# Editing an antibody Fv against a bacterial DUF5678 domain-containing protein

Target, a bacterial DUF5678 domain-containing protein: MTSSTTASEWTSADSARAQQIWDEYLRSHDVSQQQGQAVGIDPVTGHVWFGRTALDIRKQMQAAGDAVPLFFLRVGQDHYLRKGGRR

Starting Fv, with heavy (HC) and light (LC) chains each numbered sequentially: VH: QVQLVQSGAEVKKPGSSVKVSCKASGGSSDNILIHWVRQAPGQGLEYLGYIIPDQDYSNYNEKFKGRVTITADKSTSTAYMELSSLRSEDTAVYYCARDVNPYLPSGFAYWGQGTMVTVSS VL: DVVMTQSPLSLPVTLGQPASISCRSSQSVLFDDTDTFLYWFQQRPGQSPRRLIYKASNRASGVPDRFSGSGSGTDFTLKISRVEAEDVGVYYCMQDMHAPPTFGQGTKLEIK

Here is the predicted structure of the unmutated complex.
Amino acid sequence: MTSSTTASEWTSADSARAQQIWDEYLRSHDVSQQQGQAVGIDPVTGHVWFGRTALDIRKQMQAAGDAVPLFFLRVGQDHYLRKGGRR
Amino acid sequence: QVQLVQSGAEVKKPGSSVKVSCKASGGSSDNILIHWVRQAPGQGLEYLGYIIPDQDYSNYNEKFKGRVTITADKSTSTAYMELSSLRSEDTAVYYCARDVNPYLPSGFAYWGQGTMVTVSS
Amino acid sequence: DVVMTQSPLSLPVTLGQPASISCRSSQSVLFDDTDTFLYWFQQRPGQSPRRLIYKASNRASGVPDRFSGSGSGTDFTLKISRVEAEDVGVYYCMQDMHAPPTFGQGTKLEIK
């Protein structure tokens, strides 16, 4: 038996979990210096990545040998995420 | 307004491959998955896999791993689904689908018109 | 995989009468006591699927208010308060809580 591949199967639950991780991060960290930066969130491990752009974050991940998908947002974008932002 | 336009119908022989395109226009691409779903004649819907074009990351329903490849070309806003080693049971309409909300996708809001793939000898 | 079971599979209805379609999931599709990742689609003859309901009870844009969704956990219902001729087609439920997304078998609505 190989290990589970749950990290590779993205559903709406992964997006929701990424938002929970970001909410918790904001409760324990001051991000005022990162206003407007891109944030990449790994819903499986809970890692939070920062960069100028999503591309910059992907480059950091590739350098660390990591290729998992992330949920991207920008610091200060809380309004859309909390209100559901859907139609 | 998001629109998804797919390539035309295909007739293929068993053992060959098919590549279906899905061109997206309108809407944001942030956190958006392009899903692929098929429907055999007179049957229900079956999920194939997805791509996150912004991240060039794709994954597949385990049932189709080894035969399906999903890619995207960001410069043309087009996703592709390729199915190899075709069999007669792969005869189906192939759909692409996506969401409207770039921040919290809410499930298959827009669908392409479908691409009929017929596999016959 | 999560199994989605619809009933009935065939639903003949008189014009102007209500219709009700049941969908049951083999696992809960409720996320963290907040969102229910359960969806309903309509497929008219010869057309692509069209989303009617998202997150169990929210009507998608452009969908008439005669359509409504309800339910919780594992039991869900799509209702049409007064069936019109344009409602003929096949209706599918889908879950997107657990990978992979899975669909019900479909319910074919016909006018009798």

All structures and binding outcomes here are computed predictions, with no measurements behind them.

## Round 1: HC P102M, HC P105I, LC L30V

These edits yield a binder predicted to grip the target more firmly than the starting Fv. HC M102 reaches target W10, where proline made no lasting contact. HC I105 forms a backbone hydrogen bond to target S12, while LC position 30 stays off the interface.

The pose shifts, and HC Y103 takes over from HC N31 at target F72. Removing the prolines may let CDR-H3 settle against the target, though no edit is tested alone. All three carry forward as the parent sequence.

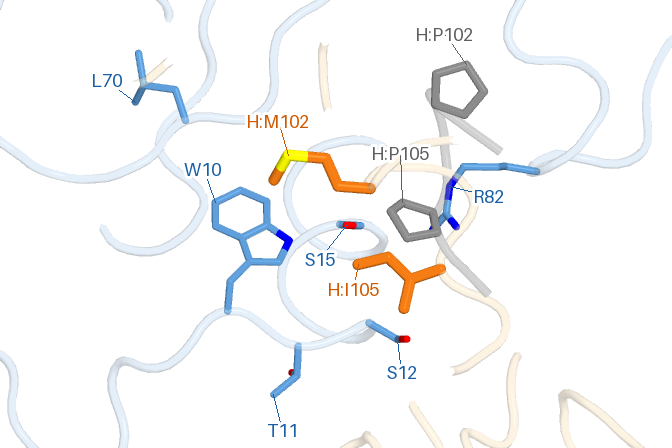
HC P102M and P105I near target W10, S12 and S15, with old side chains gray, new ones orange and target residues blue. Dashes in these pictures mark polar contacts in a single prediction; the text goes by what most predictions agree on, which may be fewer bonds.

## Round 2: HC L104I, LC D33E, LC H98Y

With these edits in place, the binder is predicted to bind far more loosely. No reliable pose emerges, so contacts cannot explain the loss. In the parent sequence, which is kept, HC L104 rests against target L81 and R82, LC H98 grazes target T11, and LC D33 has no stable partner.

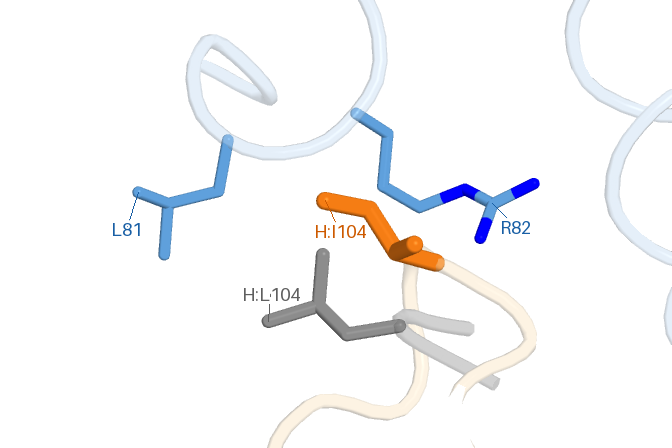
HC L104I overlaid on the parent pose, beside target L81 and R82.

## Round 3: HC L104I, HC S106E

For predicted binding, this pair is strongly detrimental and is dropped. Again the complex cannot be placed with confidence. HC S106 makes no regular target contact, but glutamate adds bulk and charge that might disturb the loop. HC L104I is common to both setbacks, yet neither isolates it.

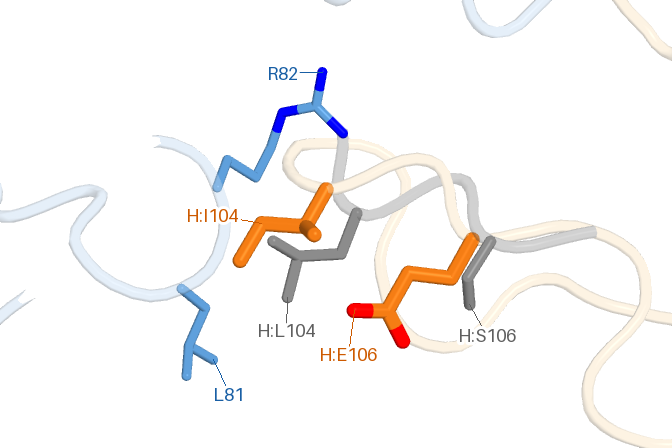
HC L104I and S106E overlaid on the parent pose, with target L81 and R82.

## Round 4: HC D99I, HC L104I

Set against the parent sequence, this variant shows far superior predicted binding. Neither isoleucine touches the target consistently, and HC position 104 gives up target L81 and R82. The gains lie elsewhere: HC N31 regains its hydrogen bond to the target F72 backbone, HC M102 meets target F71, and HC I105 meets target S15. HC Y103 and LC D96 lose some contacts.

Replacing a charged aspartate with a hydrophobic residue may favor a better loop shape, but the credit belongs to the pair. Both edits join the parent sequence.

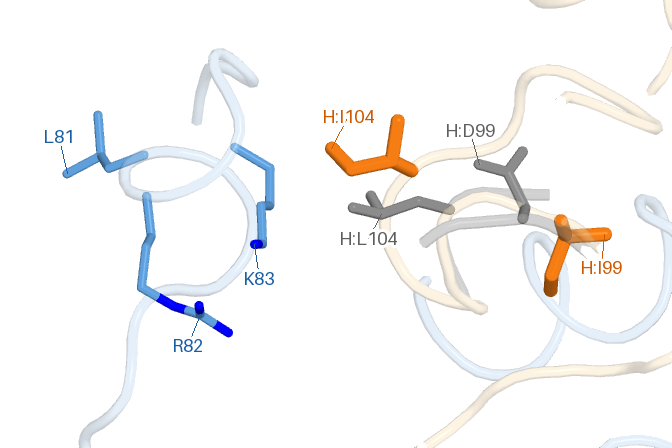
HC D99I and L104I, with target L81, R82 and K83.

## Round 5: HC Y57R, HC I104S

These edits are expected to leave the binder much less able to bind, and are discarded. HC R57 keeps the tyrosine's contact with target P69 and adds a hydrogen bond to the target S8 backbone, while HC S104 reaches target Y80. However, the pose moves, and packing is lost between HC Y50 and target W10 and between HC Q55 and target F72. Those losses plausibly outweigh the local gains.

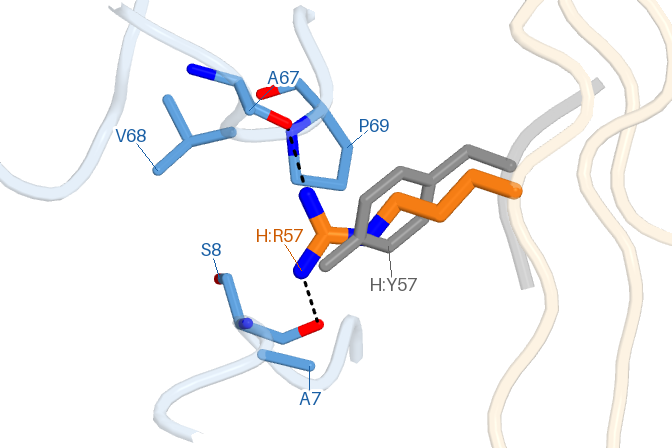
HC Y57R beside target S8, V68 and P69.

## Round 6: HC L33Y, HC Y103Q

Computed against the parent sequence, the outcome is strongly negative for binding. HC Y33 keeps leucine's contact with target W10 and adds a hydrogen bond, but HC M102 loses that tryptophan. HC Y103 lies against target F71 and H79 and hydrogen-bonds to the target F72 backbone, whereas glutamine touches only target L73. Losing the ring or crowding target W10 could be responsible, and neither edit is kept.

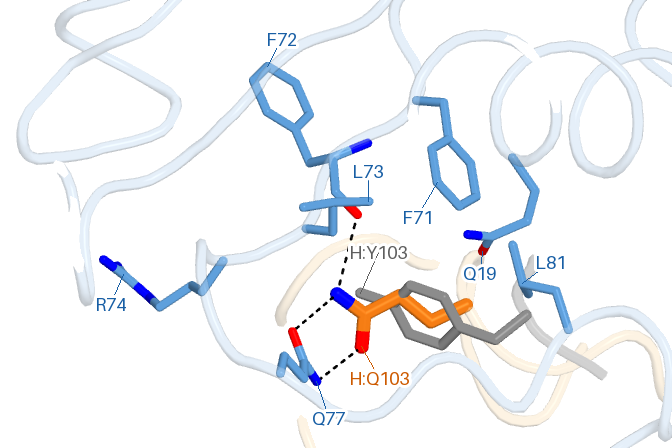
HC Y103Q among target F71, F72 and L73.

## Round 7: HC Y103A, HC I105P

This pair yields a binder predicted to grip less firmly, so the parent sequence stands. HC A103 still touches target F71 and gains a backbone hydrogen bond to target Q19, but loses target H79 and F72. HC P105 only brushes target S12, where isoleucine covers target S12, S15 and A16. Both edits remove packing surface, which may explain the decline.

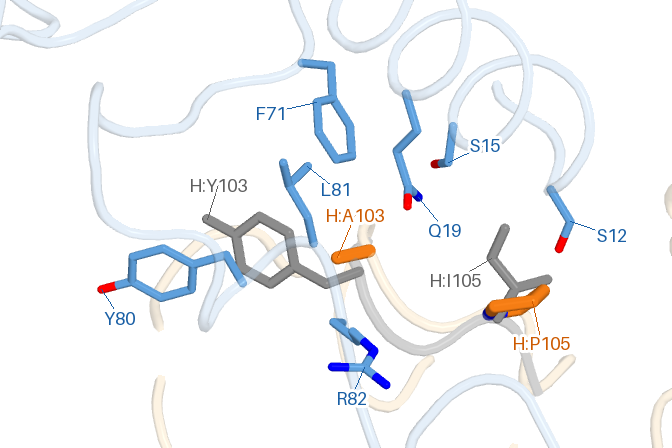
HC Y103A and I105P, with target S12, S15, Q19 and F71.

## Round 8: HC Y103D, LC D32N

Once these edits are made, the modelled binder holds the target far more loosely, and both are set aside. LC N32 preserves the hydrogen bond to target Q20. Of the tyrosine's partners, HC D103 retains only target F71, and HC I105 slips off target S15 and A16. A carboxylate beside a nonpolar ring is costly to desolvate, making HC Y103D the likelier cause.

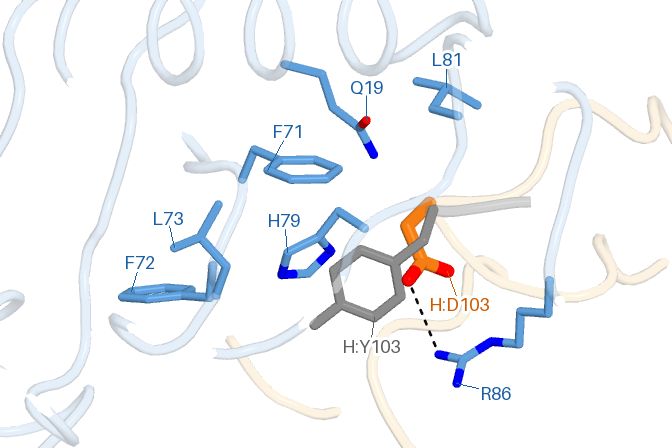
HC Y103D near target F71, F72 and H79.

## Round 9: HC M102Y, LC D96H

As far as predicted binding goes, these edits are severely detrimental, and no dependable pose is found. In the retained parent sequence, HC M102 fits against target W10 and F71, while LC D96 hydrogen-bonds with target T11 and S12. Bulkier, more rigid rings might fit poorly at either site, but their effects cannot be separated.

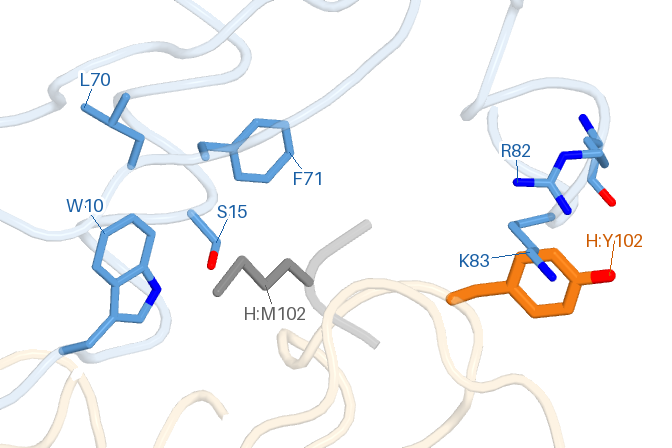
HC M102Y overlaid on the parent pose, near target W10 and F71.

## Round 10: HC Y103R, LC D96S

Compared with the parent sequence, this variant's computed binding is far inferior, and it is dropped. Its placement is too uncertain to assign new contacts. HC R103 would bring charge to the patch around target F71, while LC S96 removes a carboxylate suited to accepting a hydrogen bond from target S12. Either could matter.

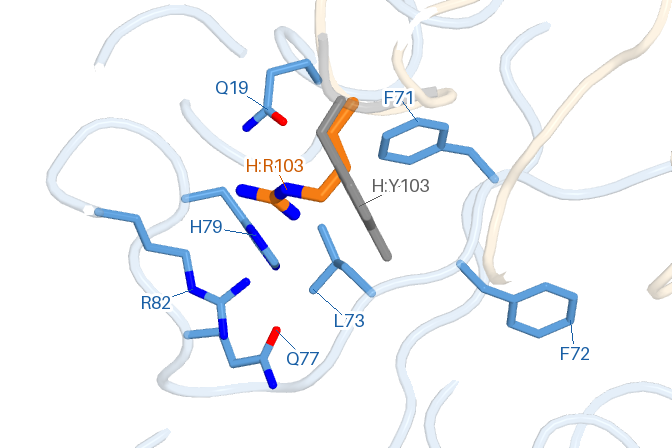
HC Y103R, with target F71, F72, H79 and R82.

## Round 11: HC N31S, LC F31H, LC Y39F

These edits are predicted to leave the binder less able to bind, and none carries forward. The shorter HC S31 loses the hydrogen bond to the target F72 backbone. LC F39 lacks the hydroxyl that bonds to target S12. LC F31 spreads across target A13, A16, R17 and Q20, whereas the smaller, more polar histidine merely skims the last two. Each loss may contribute.

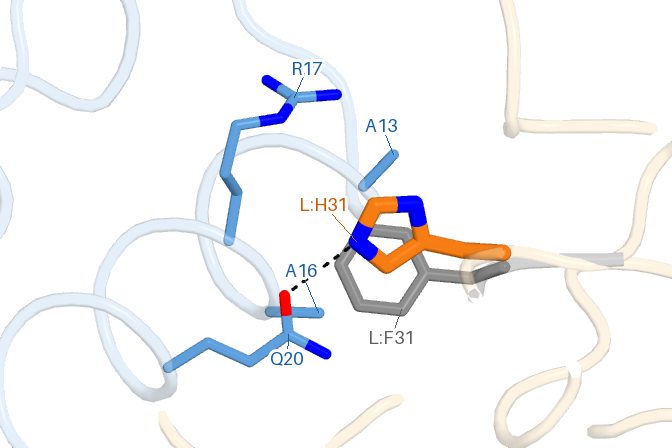
LC F31H beside target A13, A16, R17 and Q20.

## Round 12: HC M102E, HC I104F, LC D32N

The computed outcome is sharply negative for binding, leaving the parent sequence unchanged. HC E102 loses methionine's contacts with target W10 and F71, HC F104 finds no steady partner, and LC N32 still bonds to target Q20. The pose shifts, taking HC Y103 off target F71 and F72. A charged side chain probably suits this aromatic patch poorly.

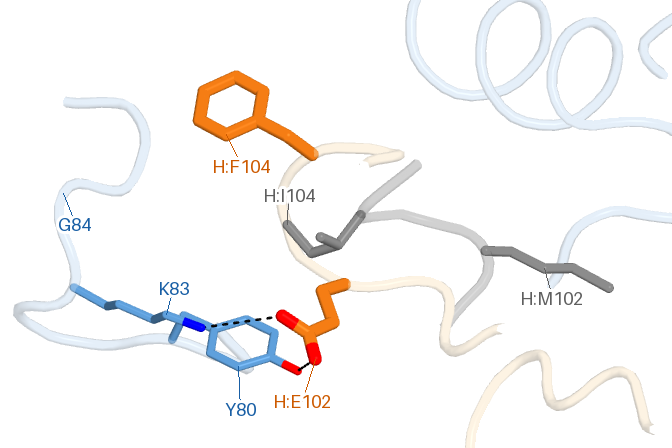
HC M102E and I104F near target Y80, K83 and G84, with the parent binder overlaid on the new pose.

## Round 13: HC Y103G, HC I104E, LC F37L

The resulting binder is predicted to grip much less firmly and is discarded. HC G103 makes a backbone hydrogen bond to target Q19 but gives up target F71, F72 and H79. LC L37 keeps target S12 and A13 without reaching A16, and HC position 104 remains unengaged. Removing two aromatic rings probably thins the interface, though the added charge may also play a part.

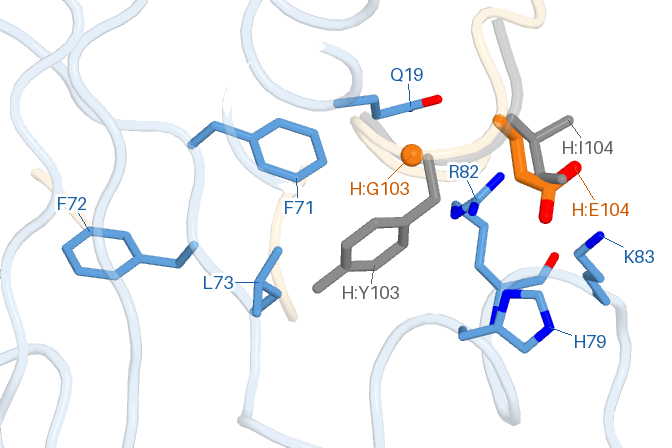
HC Y103G and I104E, with target Q19, F71, F72 and H79.

## Round 14: HC I104T, HC I105P, LC D32S

With these edits, the binder is predicted to bind about as before, and the parent sequence stays. HC T104, like isoleucine, has no lasting contact. HC P105 keeps target S12 but loses S15 and A16, and LC S32 drops the hydrogen bond to target Q20. These contacts appear dispensable, at least in this combination.

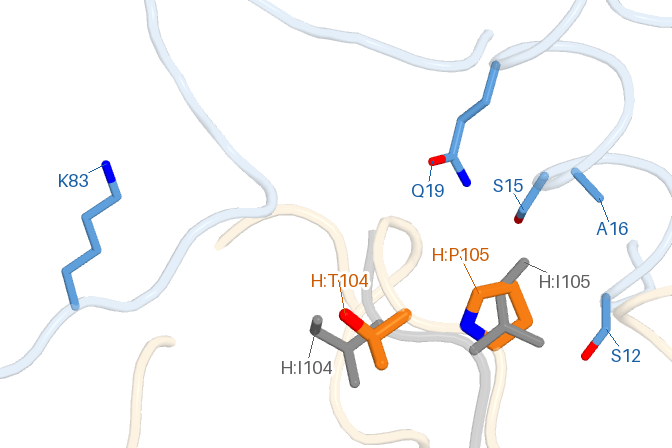
HC I104T and I105P, with target S12, S15 and A16.

## Round 15: HC Y103F, HC I105P

For modelled binding, this pair is detrimental and is not kept. HC F103 nestles against target F71, L73 and L81, but loses target H79 and the hydrogen bond to the target F72 backbone. HC P105 only grazes target S12. Since the same proline is tolerated in round 14, the missing tyrosine hydroxyl is the likelier cause, although the accompanying edits differ.

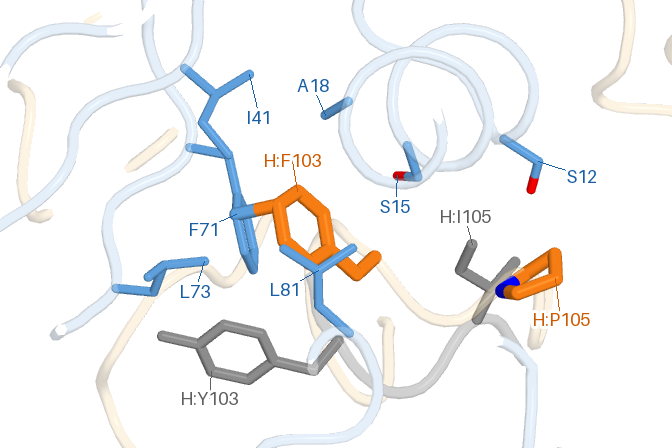
HC Y103F and I105P near target S12, F71, L73 and L81.

## The final design and what the target favors

The best design comes from round 4 and carries HC D99I, P102M, L104I and P105I with LC L30V. It is predicted to bind far better than the start, with moderate confidence in the modelled interface.

Final sequence: VH: QVQLVQSGAEVKKPGSSVKVSCKASGGSSDNILIHWVRQAPGQGLEYLGYIIPDQDYSNYNEKFKGRVTITADKSTSTAYMELSSLRSEDTAVYYCARIVNMYIISGFAYWGQGTMVTVSS VL: DVVMTQSPLSLPVTLGQPASISCRSSQSVVFDDTDTFLYWFQQRPGQSPRRLIYKASNRASGVPDRFSGSGSGTDFTLKISRVEAEDVGVYYCMQDMHAPPTFGQGTKLEIK

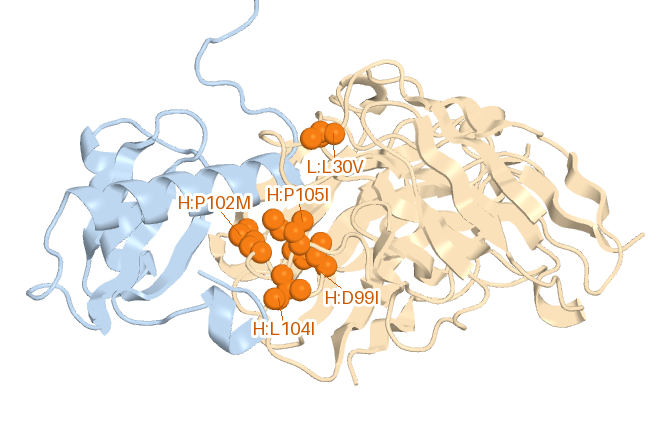
The final complex, with the target pale blue, the binder pale orange and side chains that differ from the start as orange spheres.

The predictions favor a flexible hydrophobic methionine at HC 102, against target W10 and F71, and a tyrosine at HC 103, which combines ring packing with a hydrogen bond to the target F72 backbone. Every variant replacing either residue fares worse, although always alongside other edits. They also favor the isoleucine pair at HC 99 and 104, perhaps through loop shape. HC L33 and Y50 add packing around target W10.

Along the target helix from S12 to Q20, the predictions favor phenylalanines at LC 31 and 37, with LC Y39 and D96 supplying hydrogen bonds to target S12. HC 104, HC 105 and LC 32 appear more tolerant of change. The changes to avoid, on this computed evidence, are charge at HC 102 or 103, loss of the HC 103 ring or hydroxyl, replacement of LC D96, and new peripheral contacts that come at the expense of packing on target W10 and F72.